The starting design is a 94-residue minibinder set against a flagellar protein from an unclassified Elusimicrobiota bacterium. It lays a short strand along a target strand and rests its third helix on a target helix. Every structure and effect on binding here is a model's prediction, presumably a reasonable guess, and none is measured.

Target, possibly one domain of the protein: MIILHRLNGQAVTINAELIESVESMPDTKVVLISNNQYLVKESPTEIVEKVVEYKRKITGNPPVPPL

Starting design: MPSEPIKIDLKPLRLLRKLIDSGGDPEELRRIVDSFKKKAKKVVKKLKKEIKKGKKKKKKKKEAIETINIYRLIAELLEEMYNNYVAYRRRLLS

Predicted complex (target, then binder):
Amino acid sequence: MIILHRLNGQAVTINAELIESVESMPDTKVVLISNNQYLVKESPTEIVEKVVEYKRKITGNPPVPPL
Amino acid sequence: MPSEPIKIDLKPLRLLRKLIDSGGDPEELRRIVDSFKKKAKKVVKKLKKEIKKGKKKKKKKKEAIETINIYRLIAELLEEMYNNYVAYRRRLLS
């Protein structure tokens, strides 16, 4: 899960696994595989960095079941 | 002149995760990773050439650098996911 901010400032939690594409013109649009679309304040770079960090957390060192 | 849109397709990340979760063939994962890296290399080479020629204003140059960095990050993650999966499978088969 990553936290992004809609243009009105409202926080939205998005499943990074479900993001299909990210595009900028002129606002950043996040498109999910469900066809849901979000216009957000974050740049495409910021979003990709959040996605990379999330995926590294779940695929990094051997998966150990959480408590 | 309007800014060129940045569109980053994250489908390769989703496909790799899906294959990993289903115990998919490492060769198929390798093909997906290599396909993305080939596309990324081509885009990055074109953008670097444009920056070197000084064809772009400061704002457009920044956008091109950001795009290069995005492709680099995705390619690194895909390779990492592949390597971790191959290492895991080798332990299971030993």
């Amino acid at each position: 899960m990553i936290i992004l901010h809609r243009l009105n400032g409202q926080a939205v939690t998005i499943n990074a696994e479900l993001i299909e594409s990210v595009e900028s013109m002129p606002d950043t649009k996040v498109v999910l595989i469900s066809n849901n679309q979000y216009l957000v304040k974050e740049s495409p770079t910021e979003i990709v960095e959040k996605v990379v960090e999330y995926k590294r957390k779940i695929t990094g060192n051997p998966p150990v079941p959480p408590l | 002149m309007p800014s060129e849109p940045i569109k980053i397709d994250l489908k390769p990340l989703r496909l790799l995760r899906k294959l990993i979760d289903s115990g998919g063939d490492p060769e198929e994962l390798r093909r997906i990773v290599d396909s993305f890296k080939k596309k990324a290399k081509k885009v990055v080479k074109k953008l670097k050439k444009e920056i070197k020629k000084g064809k772009k204003k400061k704002k457009k140059k920044k956008e091109a650098i950001e795009t290069i960095n995005i492709y680099r990050l995705i390619a690194e993650l895909l390779e990492e996911m592949y390597n971790n999966y191959v290492a895991y499978r080798r332990r299971l088969l030993s």

Binder Ile6, Ile8 and Leu10 form backbone hydrogen bonds with target Ser24, Val22 and Glu20. Along the third helix, binder Ile70, Ile74 and Leu77 cover a surface around target Val48 and Val52, while binder Glu76 and Glu80 form salt bridges with target Arg56. Each design below changes the running best, initially this binder.

## Design 1

What follows from changing lysine 7 to arginine, glutamate 63 to methionine, glutamate 66 to serine and leucine 77 to tyrosine?

Result: Predicted affinity is higher, and this becomes the running best. On the strand, Arg7 turns lysine's simple contact with target Glu23 into a salt bridge. On the third helix, Met63 grazes target Ser24, Ser66 hydrogen-bonds to target Thr45, and Tyr77 keeps leucine's contacts with target Val52 and Lys55 while reaching Arg56. The binder shifts and its Glu76 loses its salt bridge. No single change can take the credit.

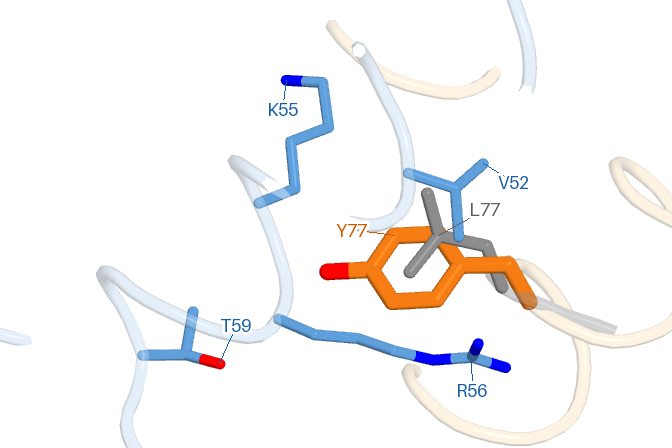
Leucine 77 to tyrosine near target Val52, Lys55, Arg56 and Thr59, with the old side chain gray, the new one orange and target residues blue. Only one of the repeated predictions is pictured each time, with dashes for its possible hydrogen bonds; the discussion ignores those that don't recur across predictions.

## Design 2

What does isoleucine 70 to alanine do?

Result: The design scores far above the running best in the prediction and replaces it. Isoleucine lay against target Pro44, Thr45 and Val48; alanine touches just Pro44 and Val48. Meanwhile binder Ile8 gains packing on target Val22, and binder Met63 on target Ser24 and Met25. The smaller side chain probably lets the helix settle more comfortably, outweighing a few lost contacts.

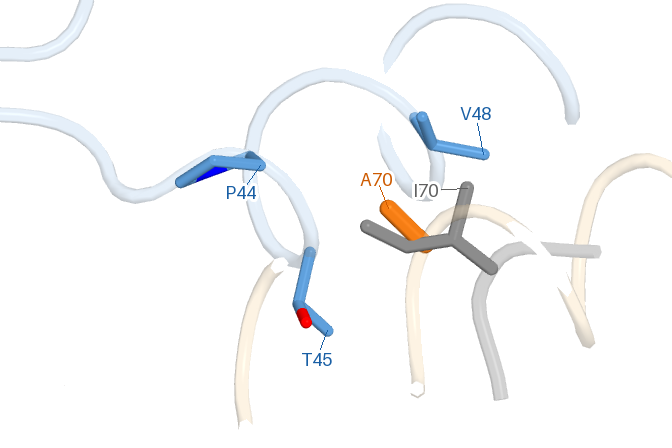
Isoleucine 70 to alanine beside target Pro44, Thr45 and Val48.

## Design 3

How does aspartate 9 to serine fare?

Result: Predicted affinity is about the same, so the change is dropped. Either strand residue only brushes target Glu20 and Ser21, suggesting that removing a negative charge near that glutamate offers little.

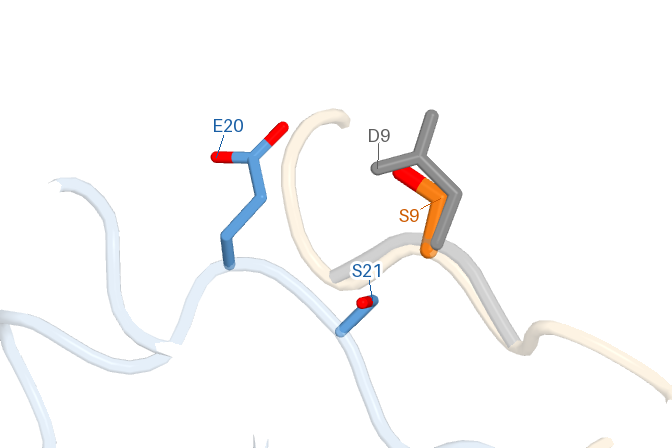
Aspartate 9 to serine near target Glu20 and Ser21.

## Design 4

What happens with lysine 11 to alanine, in the first helix?

Result: The model rates it level with the running best, which stays. Lysine, like alanine, scarcely reaches target Glu20, so its positive charge seems to contribute little.

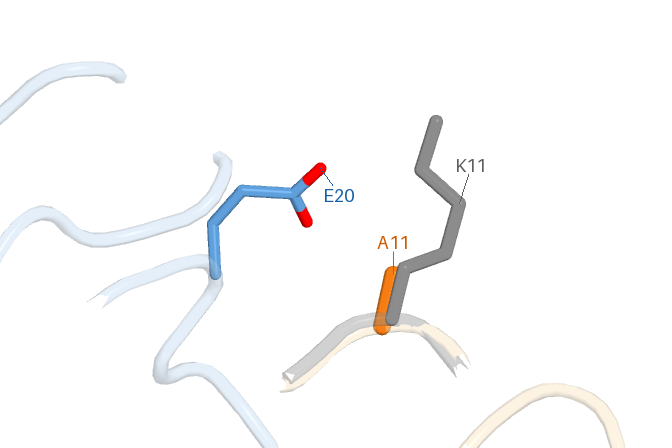
Lysine 11 to alanine near target Glu20.

## Design 5

What comes of lysine 11 to arginine, arginine 17 to aspartate, aspartate 21 to glutamate and glutamate 27 to glycine?

Result: Binding is about as likely by the model, and nothing is kept. Arg11 now rests on target Glu20, and Asp17 trades contact with target Thr59 for a salt bridge to Lys55. Glu21 loses target Pro66, and position 27 stays off the interface. Gains and losses may cancel.

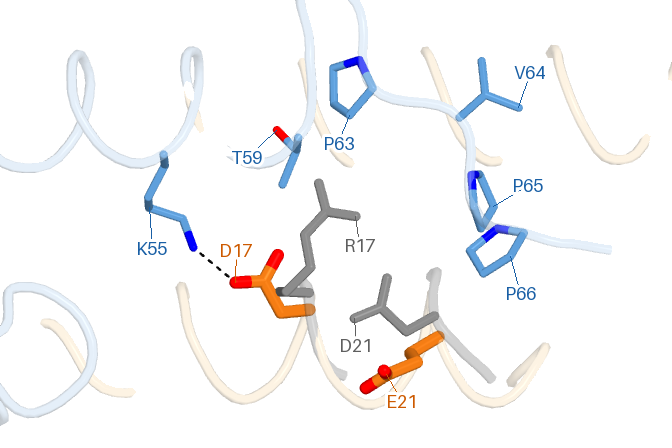
Arginine 17 to aspartate and aspartate 21 to glutamate, with target Lys55, Thr59 and Pro63 through Pro66.

## Design 6

How do lysine 11 to asparagine, arginine 17 to serine, alanine 70 to leucine and asparagine 84 to aspartate fare together?

Result: The design comes out far behind in the prediction. Leu70 reaches target Thr45 as isoleucine did, the binder shifts, and its Ile8 and Met63 lose packing gained with alanine. Asp84 also lets go of target Pro62 and Pro63. Renewed crowding at position 70 is a plausible cause, though it is not isolated.

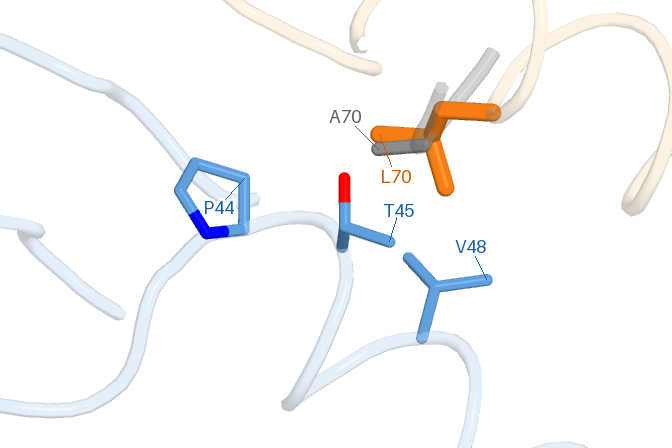
Alanine 70 to leucine beside target Pro44, Thr45 and Val48.

## Design 7

What about isoleucine 6 to phenylalanine, lysine 11 to proline, valine 33 to isoleucine and tyrosine 77 to valine?

Result: Predicted affinity is much lower. The binder moves, Phe6 loses the backbone hydrogen bond to target Ser24, and the short Val77 keeps target Val52 but misses Lys55 and Arg56. Pro11 and Ile33 of the binder make no lasting contact. Both the strand and the helix appear to lose grip.

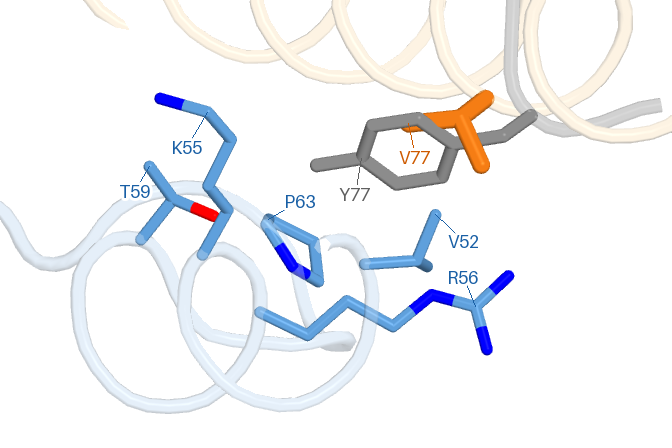
Tyrosine 77 to valine, with target Val52, Lys55, Arg56, Thr59 and Pro63.

## Design 8

What is the effect of alanine 64 to histidine, in the third helix?

Result: The prediction hardly moves, and the running best stands. Alanine only skims target Met25, and histidine finds no stable partner, so there seems little to lose here.

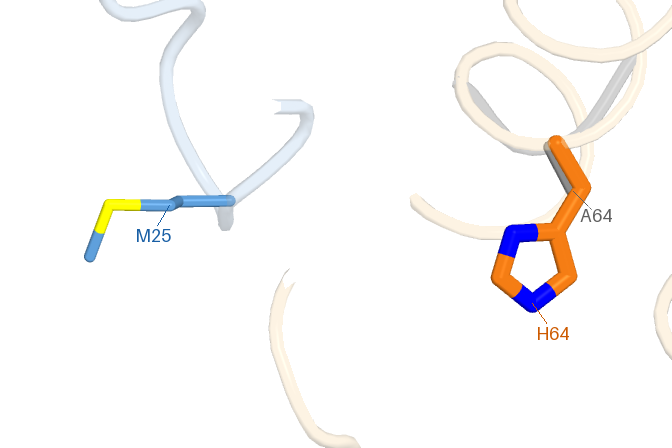
Alanine 64 to histidine near target Met25.

## Design 9

What follows from leucine 10 to histidine, arginine 17 to threonine, asparagine 69 to serine and tyrosine 77 to leucine?

Result: By the model, this design is far less likely to bind. His10 keeps leucine's backbone bond and contact with target Ile19, and adds packing on Glu20 and Val22, but its polar ring may suit that largely nonpolar spot poorly. Leu77 no longer reaches target Arg56, and binder Thr67 loses a hydrogen bond to target Ser24.

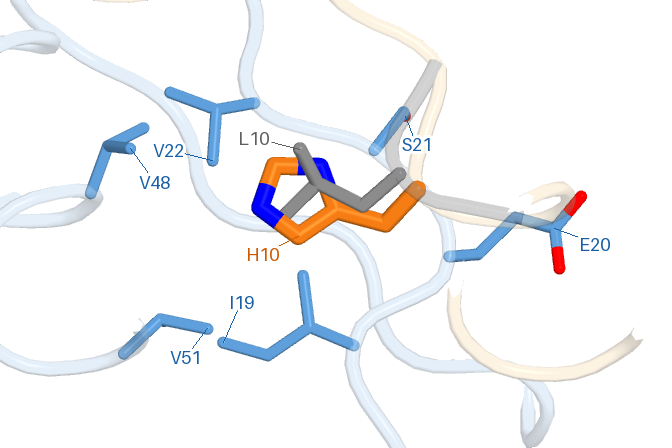
Leucine 10 to histidine among target Ile19 through Val22, Val48 and Val51.

## Design 10

How does the binder respond to leucine 10 to glutamine, aspartate 21 to serine, lysine 60 to arginine and methionine 81 to phenylalanine?

Result: It scores below the running best in the prediction. Gln10 spreads along target Ile19 through Val22, and Phe81 gains target Pro63, while Ser21 loses target Pro66. As with histidine, burying a polar group at position 10 may cost more than the added contact repays.

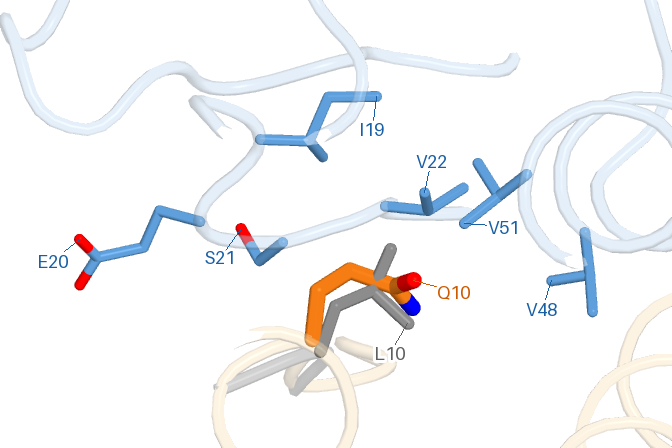
Leucine 10 to glutamine among target Ile19 through Val22, Val48 and Val51.

## Design 11

What does lysine 11 to asparagine do alone?

Result: Predicted affinity is essentially unchanged, and lysine stays. Asparagine lightly touches target Ile33 as well as Glu20. This change by itself is therefore unlikely to explain design 6.

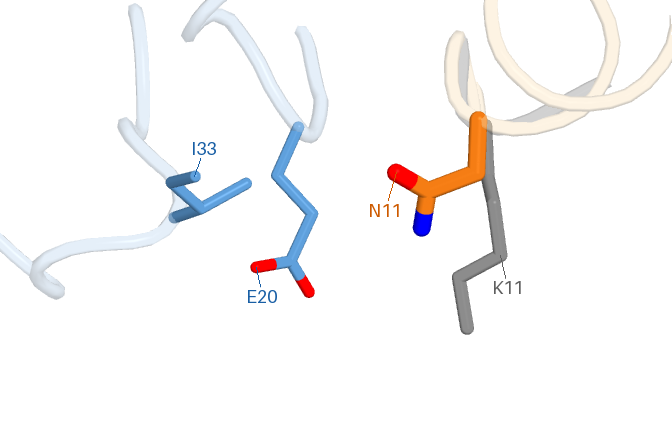
Lysine 11 to asparagine near target Glu20 and Ile33.

## Design 12

What comes of arginine 14 to alanine, lysine 59 to leucine, tyrosine 77 to tryptophan and glutamate 80 to aspartate?

Result: This one falls behind in the prediction. Trp77 keeps tyrosine's partners, but Ala14 loses target Ile33, and Asp80, one carbon shorter than glutamate, loses the salt bridge to target Arg56. Those losses are plausible causes, and a new bridge from binder Lys11 to target Glu20 does not compensate.

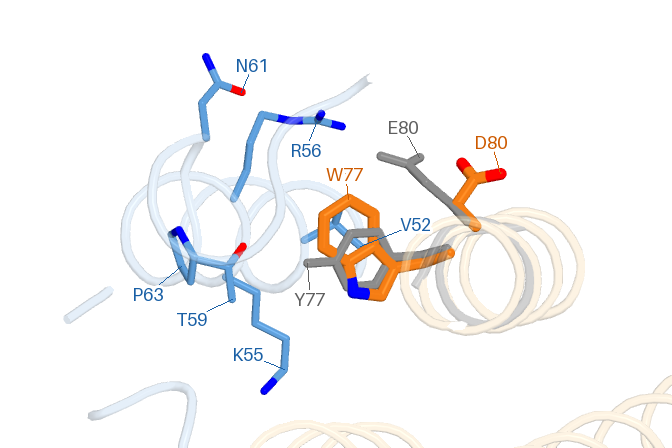
Tyrosine 77 to tryptophan and glutamate 80 to aspartate, with target residues including Val52, Lys55 and Arg56.

## Design 13

What happens with isoleucine 6 to asparagine, isoleucine 8 to valine, tyrosine 77 to phenylalanine and arginine 90 to alanine?

Result: Predicted affinity is lower. Asn6 adds hydrogen bonds with target Ser24, but the smaller Val8 keeps only its backbone bond to target Val22, losing the packing. Phe77 retains tyrosine's partners, and position 90 stays clear of the target. Thinner nonpolar packing along the strand may be responsible.

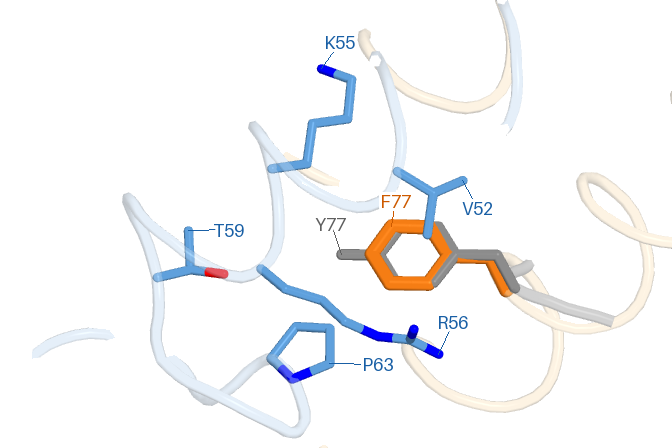
Tyrosine 77 to phenylalanine, with target Val52, Lys55, Arg56, Thr59 and Pro63.

## Design 14

How do leucine 13 to lysine, arginine 14 to methionine, isoleucine 20 to tyrosine and glutamate 80 to leucine fare?

Result: The model places the design far below the running best. Where leucine lay against target Lys55, Lys13 brings a like charge, and Leu80 cannot form the salt bridge to target Arg56. Met14 widens its contacts around target Ile19, but poorer charge matching probably dominates.

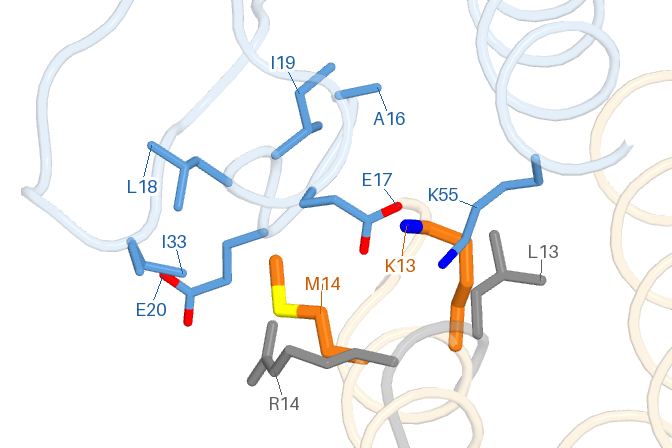
Arginine 14 to methionine and leucine 13 to lysine, with target Ala16 through Glu20, Ile33 and Lys55.

## Design 15

What about alanine 64 to threonine?

Result: The two designs are about even in the prediction, so alanine remains. Threonine, like histidine, gives up the faint contact with target Met25, again suggesting a peripheral position.

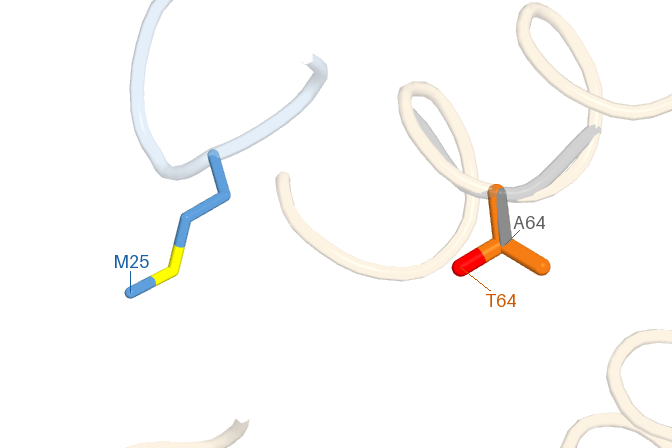
Alanine 64 to threonine near target Met25.

## Design 16

What follows from arginine 7 to histidine, leucine 10 to alanine, tyrosine 77 to tryptophan and glutamate 80 to proline?

Result: Binding is much less likely by the model, which cannot place the binder reliably, so no new contacts can be read. The changes remove the side chains that bridged to target Glu23 and Arg56 and packed on Ile19. Proline may also distort the third helix.

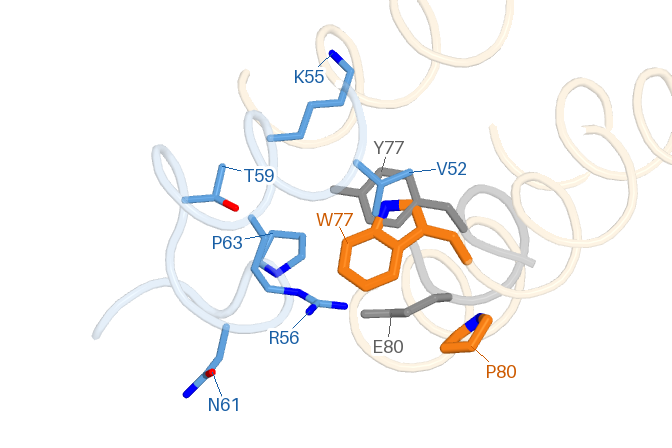
Tyrosine 77 to tryptophan and glutamate 80 to proline, with target residues including Val52, Lys55 and Arg56.

## Design 17

What comes of aspartate 9 to serine, arginine 17 to aspartate, leucine 73 to threonine and tyrosine 77 to leucine?

Result: The design comes out behind in the prediction. Thr73 keeps target Val48 but loses Glu49, and Leu77 loses target Arg56, while Asp17 again bridges to target Lys55. Since Ser9 and Asp17 each appeared in designs with little predicted change, reduced coverage of the target helix is the likelier cause.

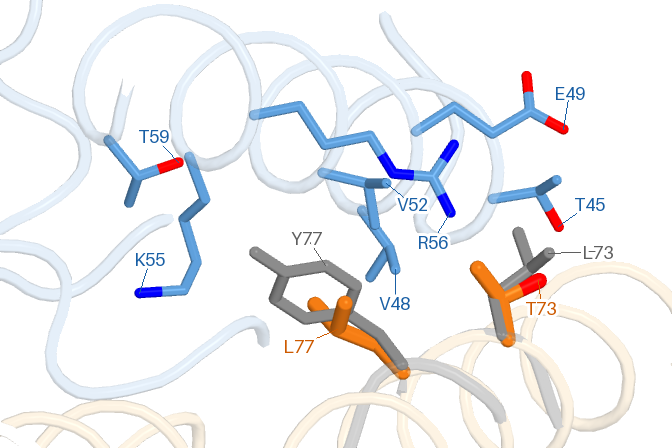
Tyrosine 77 to leucine and leucine 73 to threonine, with target residues including Val48, Glu49, Val52 and Arg56.

## Design 18

What does proline 5 to tyrosine do?

Result: Predicted affinity stays about level, and the change is not kept. In the loop before the strand, proline grazes target Glu23 through Met25, whereas tyrosine lies against Glu23. This extra contact at the rim seems to add little.

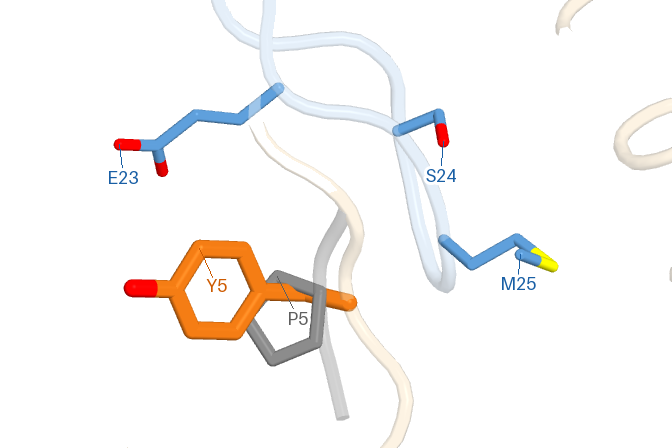
Proline 5 to tyrosine near target Glu23, Ser24 and Met25.

## What the predictions favor

The overall best is design 2, carrying Arg7, Met63, Ser66, Ala70 and Tyr77. Its predicted affinity is far higher than the starting design's, and its interface is modelled with confidence.

Final design: MPSEPIRIDLKPLRLLRKLIDSGGDPEELRRIVDSFKKKAKKVVKKLKKEIKKGKKKKKKKKMAISTINAYRLIAEYLEEMYNNYVAYRRRLLS

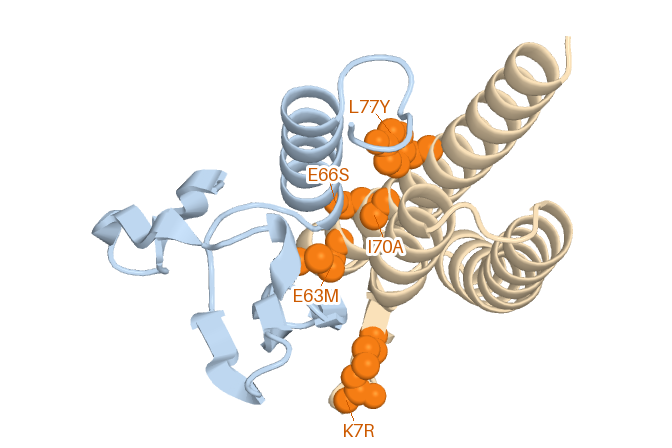
The final complex, with the target pale blue, the binder pale orange and side chains that differ from the start as orange spheres.

The clearest preference is for a small side chain at binder position 70, facing target Pro44 and Val48; alanine there is the only gain traced to a single change. The other preferences are inferred from grouped changes.

Along the target strand, the predictions favor intact backbone pairing, nonpolar Ile8 and Leu10 against target Val22 and Ile19, and Arg7 opposite target Glu23. Along the third helix, they favor Met63 against target Ser24 and Met25, Ser66 bonding to target Thr45, Leu73 over target Val48, Tyr77 spanning target Val52, Lys55 and Arg56, and a glutamate at 80 long enough to reach that arginine.

Binder positions 5, 9, 11 and 64 tolerate the single changes tried but offer no predicted gain. The things to avoid are bulk at 70, polar residues at 10, shorter side chains at 8, 73 or 77, a positive charge at 13 beside target Lys55, and any change at 80 that breaks its salt bridge.